# Reviewing a minibinder against an ArsR-type helix-turn-helix protein

Target, an HTH arsR-type domain-containing protein from Glycomycetaceae: MSRTIELTLTDVSAAEHSDASLLEHAKDLAPQFKALADENRLAIVLLLSEHSRTVRELTEATGLAQTLVSHHLAPLRDLGLVSVVPKGRSNVYSLCCDAFSAPLRALAGLSNPVEHNGCC

Starting binder, 90 residues in three helices: MSKKEEILKELKKNTKAFLKFLDAMSKIRKKIEKEIKKAKKDGSEKGKKEYKSLLKFRKIFEKVFRKQGSKEFKELAELLEELEKVLKKS

Predicted structure:
Amino acid sequence: MSRTIELTLTDVSAAEHSDASLLEHAKDLAPQFKALADENRLAIVLLLSEHSRTVRELTEATGLAQTLVSHHLAPLRDLGLVSVVPKGRSNVYSLCCDAFSAPLRALAGLSNPVEHNGCC
Amino acid sequence: MSKKEEILKELKKNTKAFLKFLDAMSKIRKKIEKEIKKAKKDGSEKGKKEYKSLLKFRKIFEKVFRKQGSKEFKELAELLEELEKVLKKS
Repeated sequence: MSRTIELTLTDVSAAEHSDASLLEHAKDLAPQFKALADENRLAIVLLLSEHSRTVRELTEATGLAQTLVSHHLAPLRDLGLVSVVPKGRSNVYSLCCDAFSAPLRALAGLSNPVEHNGCC
Repeated sequence: MSKKEEILKELKKNTKAFLKFLDAMSKIRKKIEKEIKKAKKDGSEKGKKEYKSLLKFRKIFEKVFRKQGSKEFKELAELLEELEKVLKKS
């Protein structure tokens, strides 16, 4: 159920009452789709959708080098789609569910909301 | 540039980016299954650990992108293209 993108024609049609609202909706979606249009970065997002993780944990789960994982986290962080919190000597990354536009909230909503640090 | 032209420009960007996102999803699905087959053939302790990790990752992926979900993403792309056509004529 929550895995289905719930963008409907209704959301786009409702914007017909305001050109500015339609434009703002369109401006929000493209950067987020672009950020997720990389196989490795999407895999990282899917892993974070389950629970927060350190870079080391992401490296182990994806098989990617640590520098490549960090490279992919940067665009997500720049868009506010992930947050980072220090925990000892490690940085823990989490999805910011509220930052995802409605069509993409299914990806973010797979995380456990009660265990998710409020972000952004 | 008019508001219609700005909206049309952003819809074109959305359509292009969304199609690339669908492609990334397809690549992950194919890679997951390929790596699972490879890890299953590897009988070592490392291969067994990798196999379990890949099954867990597939489970996460399937929660988000069930077969029906992929159809709905394609339908969204088609809706964005149709809206683009309508705005061009208006």

The site is a largely helical surface. At the start, binder helix 1 runs from target Asp19 past Phe33 to Ala43, while helix 2 covers target Leu46 and its neighbors. All structures and effects on binding described here are computed, not measured in a laboratory. Each mutant is compared with the parent sequence, meaning the best binder so far.

## 1. F21L and R66A

This mutant comes out behind in the prediction. Binder Phe21, in helix 1, rests against target Phe33, Leu36, Leu42 and Leu107, whereas loop residue Arg66 only grazes the target's first residue. Leucine may fill that hydrophobic patch less well, but the mutant cannot be placed reliably, so its contacts are unknown.

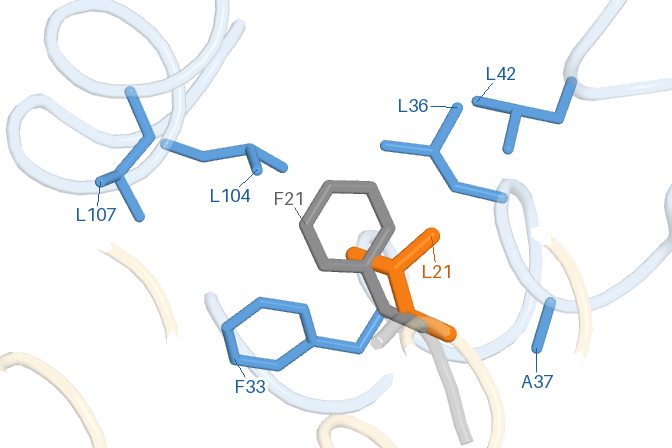
F21L near target Phe33, Leu36 and Leu42, with the old side chain gray, the new one orange and target residues blue. Only one of the repeated predictions is pictured each time, with dashes for its possible hydrogen bonds; the text goes by what most predictions agree on, which may be fewer bonds.

## 2. F65E and F73Y

The pair is expected to reduce affinity, and no dependable binding geometry emerges. Binder Phe65, in helix 2, lies on target Leu46, where a charged glutamate is plausibly a poor substitute. Phe73, in helix 3, has no consistent target partner at this stage.

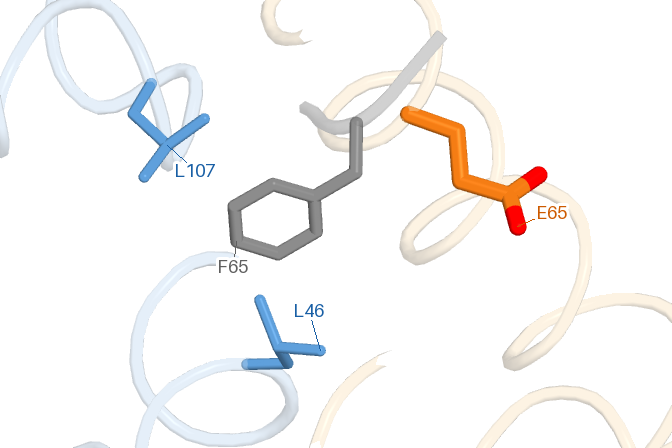
F65E beside target Leu46 and Leu107.

## 3. K13W and F18L

The prediction puts this mutant behind the parent sequence. In binder helix 1, Lys13 brushes target Ala30 and Phe18 meets target Phe33. Added bulk at the first position or a lost aromatic pairing at the second could be responsible, but the mutant's placement is too uncertain to tell.

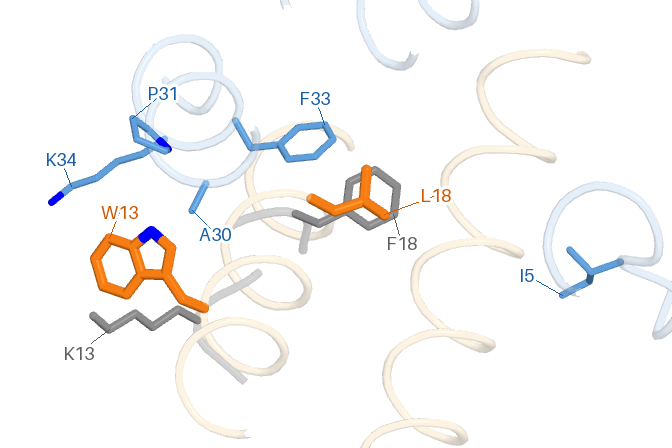
K13W and F18L near target Ala30, Phe33 and Lys34.

## 4. K3N, E6D, K27D and L83V

These substitutions are expected to reduce affinity. Binder Lys3, Glu6 and Leu83 sit by target Asp19, Leu23 and Val12 respectively, and each is shortened. Binder Lys27 lies against target Glu39, which could repel an aspartate. That remains an inference, since no reliable complex is predicted.

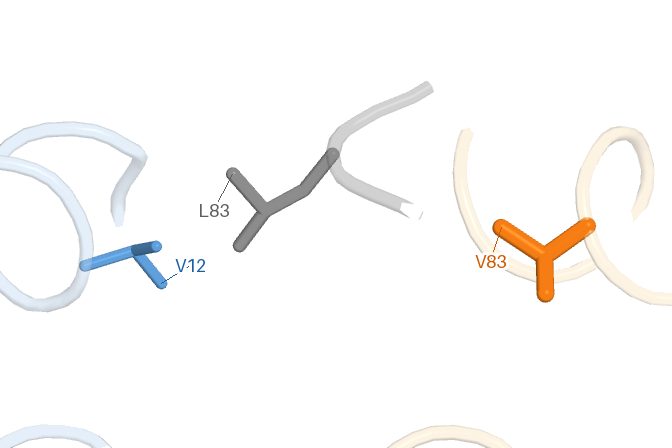
L83V near target Val12, with the mutant laid onto the earlier design's pose.

## 5. E72L, F73Y, L76I and L83K

This helix 3 mutant comes out behind in the prediction, without a well-defined position on the target. Binder Glu72 and Phe73 have no stable partners, Leu76 skims target Ile5, and Leu83 contacts target Val12. Lysine puts a charge at that last nonpolar contact, though these sparse interactions explain little.

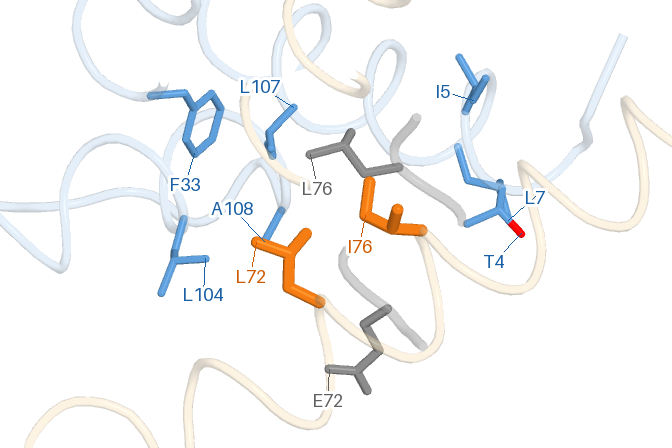
E72L and L76I with target Ile5, Leu104 and Leu107.

## 6. N14V and K20D

The mutant comes out far ahead in the prediction and becomes the parent sequence. Binder Asn14, in helix 1, hydrogen-bonds to the backbone of target Ala26 and Ala30. Valine gives up those bonds but nestles against both alanines and Leu29, suggesting that this spot suits a small hydrophobic group. Binder position 20 only grazes target Ala37 as either lysine or aspartate.

The binder also shifts: its Phe21 gains target Ala37, Val64 gains Phe100 and Phe73 gains Leu104, while its Glu10 leaves Ala26. Val14 offers the more obvious explanation, but neither substitution is tested alone.

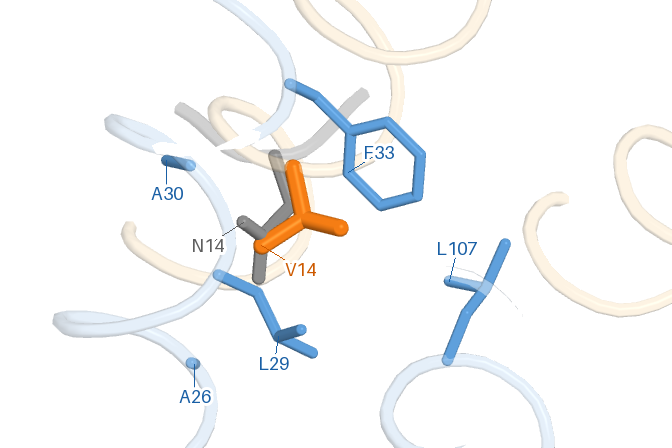
N14V among target Ala26, Leu29 and Ala30.

## 7. F21V and A24L

A large reduction in affinity is expected, and the mutant finds no convincing placement. Binder Phe21 now spans target Phe33, Leu36, Ala37, Leu42 and Phe100, a broad patch for valine to cover. Binder Ala24 fits against target Ala37 and Asp38, where leucine may be too bulky.

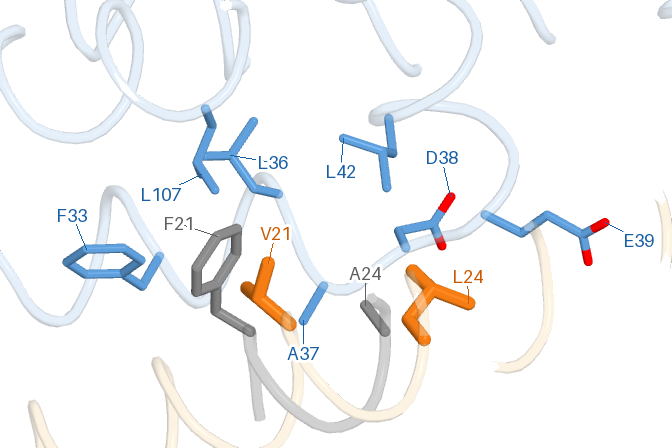
A24L and F21V near target Phe33, Ala37, Asp38 and Leu42.

## 8. F21I and I28V

This pair falls far behind in the prediction. Both substitutions shrink helix 1 side chains: binder Phe21 on the patch around target Phe33, and binder Ile28 against target Glu39, Leu42 and Ala43. Thinner packing around their shared partner, Leu42, is a possible cause, though no trustworthy complex is available to show it.

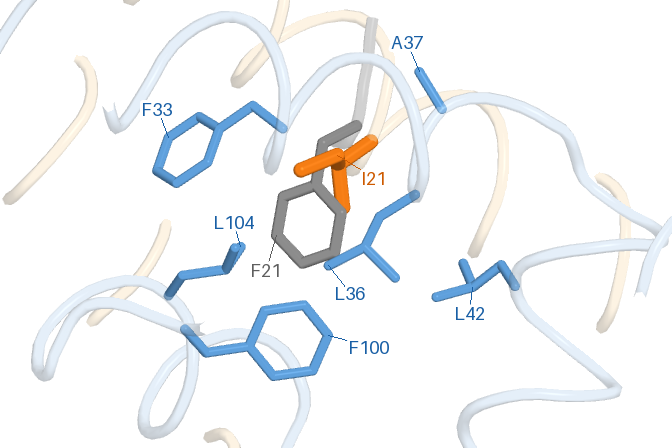
F21I facing target Phe33, Leu36, Leu42 and Phe100.

## 9. F18M and K31E

Affinity is expected to drop sharply, and the binding geometry is unresolved. Binder Phe18 sits against target Phe33 and Leu107, where flexible methionine may not replace a flat ring. K31E also puts a negative charge at a helix 1 position that skims target Glu39. Either could contribute.

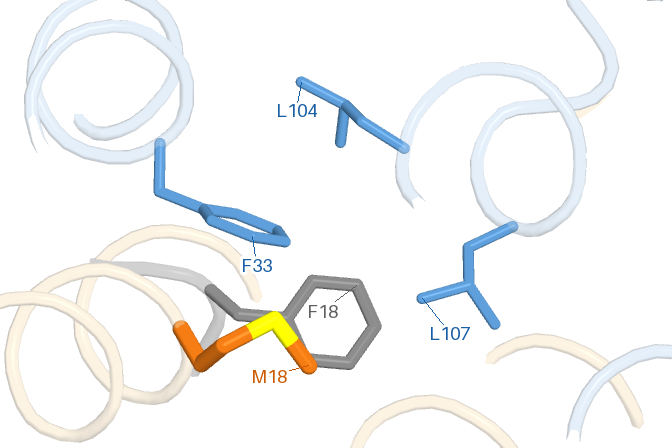
F18M beside target Phe33 and Leu107.

## 10. A17R, F21L, F73E and L83V

The mutant comes out far behind in the prediction. Binder Arg17 keeps alanine's contacts with target Phe33 and Lys34 and adds Ala30, but its positive charge lies close to Lys34, probably unfavorably. Binder Leu21 retains phenylalanine's partners, so any cost there would lie in the quality of fit.

In helix 3, F73E loses target Leu104 and L83V loses target Leu9. Elsewhere, binder Lys13 and Val14 gain contacts, while Lys27, Ile28 and Ile60 lose target Glu39, Ala43 and Leu46 respectively. No single cause stands out.

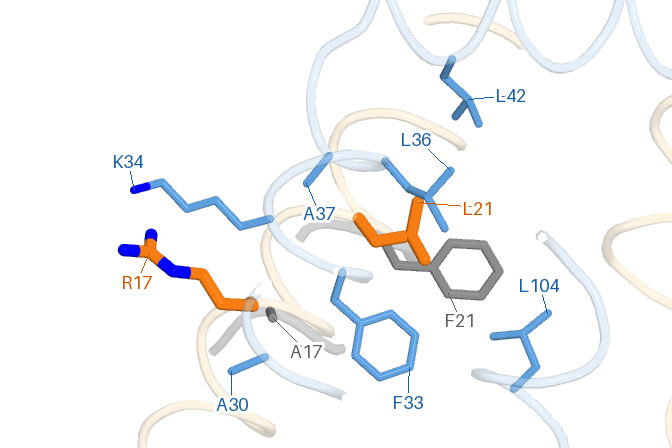
F21L and A17R near target Phe33, Lys34 and Leu42, with the old binder laid onto the new pose.

## 11. K3M, A17D, K56R and L79Q

This set is expected to enhance affinity and is carried into the parent sequence. Binder Asp17 keeps the contacts with target Phe33 and Lys34, and its charge should suit that lysine, although no salt bridge appears. In helix 2, binder Lys56 has no steady partner, but arginine forms a salt bridge with target Glu50, despite lying near the target's like-charged Arg53.

Binder Met3 meets target Asp19 as lysine does, and L79Q gives up contact with target Thr8 and Leu9. Better charge matching may explain the gain, but the credit belongs to the set.

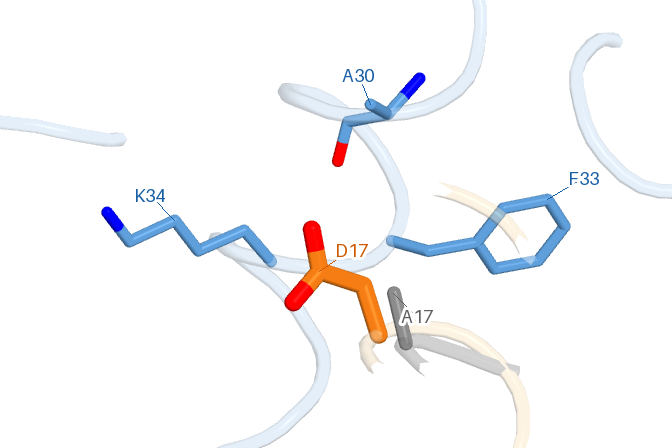
A17D next to target Phe33 and Lys34.

## 12. I28V and I60M

The prediction places this mutant far behind. Binder Ile28 now reaches target Glu39, Leu42, Ala43 and Leu46, and the shorter valine misses the last two. In helix 2, Met60 preserves isoleucine's contacts with target Leu46 and Glu50. Binder Phe57 also loses target Ala43, while Met25 gains target Leu42. Packing around Ala43 loosens, but the loss cannot be assigned to valine alone.

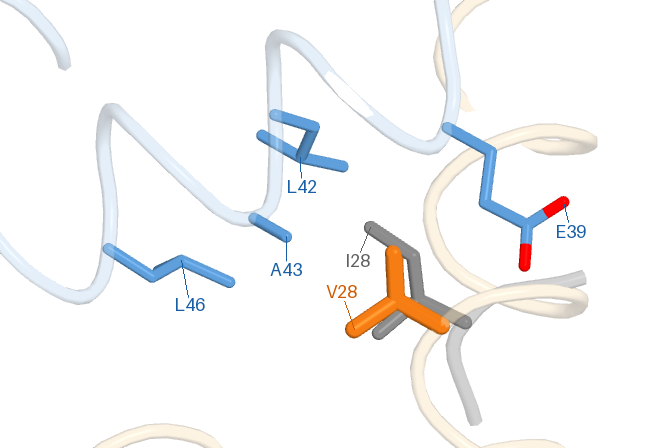
I28V beside target Glu39, Leu42, Ala43 and Leu46.

## 13. D20P and F57Y

These substitutions are expected to reduce affinity greatly and leave no credible docked arrangement. Binder Asp20 hardly meets target Ala37, but proline could distort helix 1 just before Phe21. Binder Phe57 covers target Ala43, Leu46 and Leu47, a nonpolar surface that may not welcome tyrosine's hydroxyl.

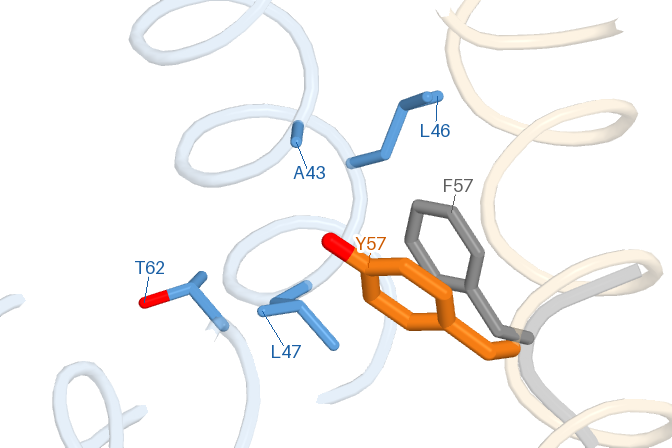
F57Y near target Ala43, Leu46 and Leu47, with the mutant laid onto the earlier design's pose.

## 14. I7K and T15R

This mutant trails far behind in the prediction, with its placement uncertain. Binder Ile7, early in helix 1, lies against target Asp19, Leu22 and Leu23. Lysine might pair with the aspartate, but probably suits the leucines poorly. Binder Thr15 has no lasting target contact.

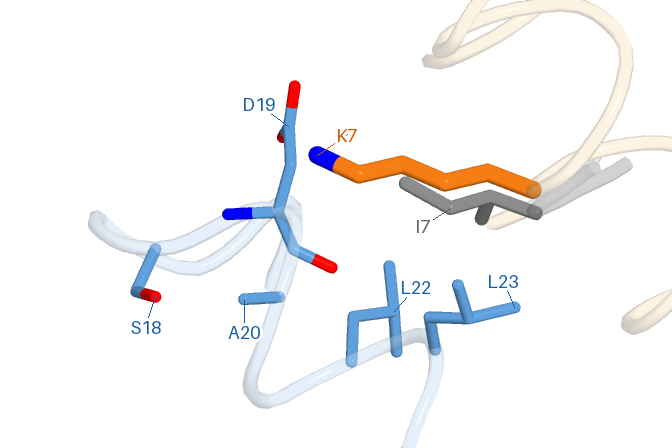
I7K near target Asp19, Leu22 and Leu23, with the mutant laid onto the earlier design's pose.

## 15. M25V and L87I

The pair comes out ahead in the prediction and joins the parent sequence. Before and after substitution, binder position 25 in helix 1 only brushes target Leu42, and position 87 in helix 3 only brushes target Leu22. Binder Phe61 loses its close contact with target Leu46. The contacts do not explain the gain.

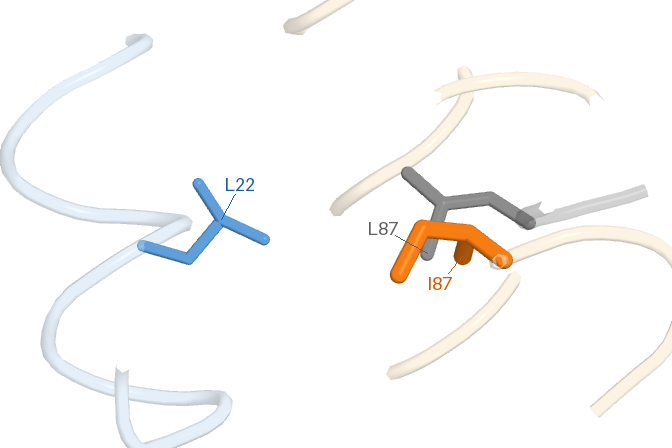
L87I beside target Leu22.

## 16. I28V and F61H

Affinity is expected to stay about level, so the parent sequence is retained. Binder Val28 again loses target Ala43 and Leu46, and His61 grazes Leu46 just as phenylalanine does. Target Leu42 trades contact with binder Phe21 for Val25. The shorter side chain at 28 therefore seems tolerable here, and the drop in mutant 12 may reflect I60M or the different background.

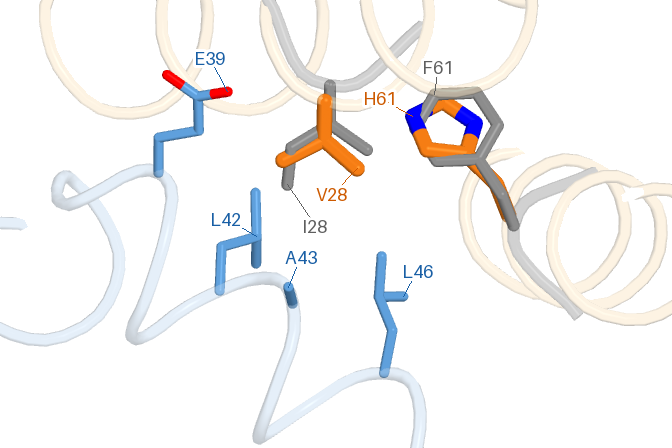
I28V and F61H near target Leu42, Ala43 and Leu46.

## 17. K13M and F57W

This mutant comes out about even in the prediction and is not adopted. Binder Met13, like lysine, only skims target Ala30. Binder Trp57 keeps target Ala43 and Leu47 but loses Leu46, suggesting that this position has room for a larger ring without an evident benefit.

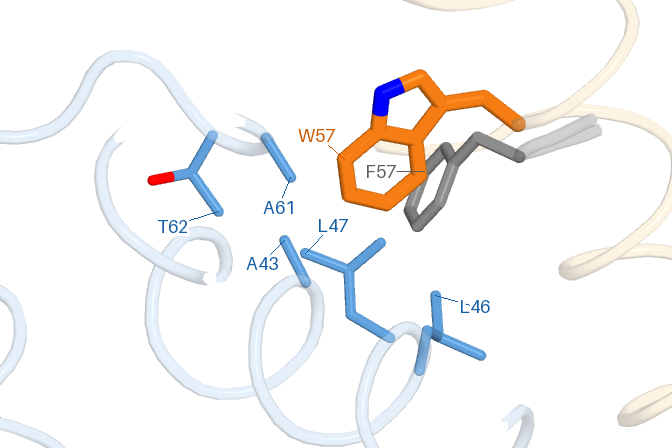
F57W near target Ala43, Leu46 and Leu47.

## The resulting design

The best sequence overall is mutant 15: MSMKEEILKELKKVTKDFLDFLDAVSKIRKKIEKEIKKAKKDGSEKGKKEYKSLLRFRKIFEKVFRKQGSKEFKELAEQLEELEKVIKKS

It carries K3M, N14V, A17D, K20D, M25V, K56R, L79Q and L87I. It comes out far ahead of the starting binder in the prediction, with a confidently modelled interface.

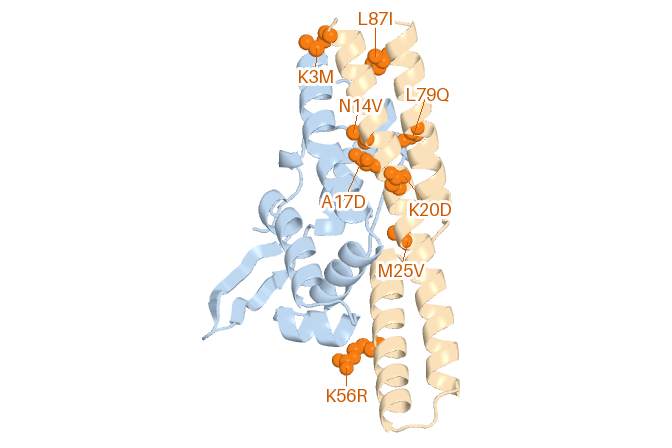
The final complex, with the target pale blue, the binder pale orange and side chains that differ from the start as orange spheres.

## What this target wants

The predictions favor a hydrophobic stripe along binder helix 1: Ile7 on target Leu22 and Leu23, Val14 among Ala26, Leu29 and Ala30, and Phe18 and Phe21 around Phe33. Every mutant replacing either ring falls behind, though always with other substitutions present. Small Ala24 suits target Ala37, and Ile28 reaches Leu42 through Leu46, with valine tolerated in one setting.

In binder helix 2, the predictions favor an aromatic residue at 57 and nonpolar Ile60, Val64 and Phe65 around target Leu46. In helix 3, Phe73, Leu76, Leu80 and Leu83 cover the target from Leu104 to Leu110.

At the edges, they favor complementary charge, with binder Asp17 by target Lys34 and Lys27 by target Glu39. Binder Arg56 can pair with target Glu50, although that bridge is not evident in the final model. The features to avoid, each inferred from combined substitutions, are like charges facing target Lys34 or Glu39, charged replacements at binder positions 7, 65 and 73, bulk at 24, and proline within helix 1.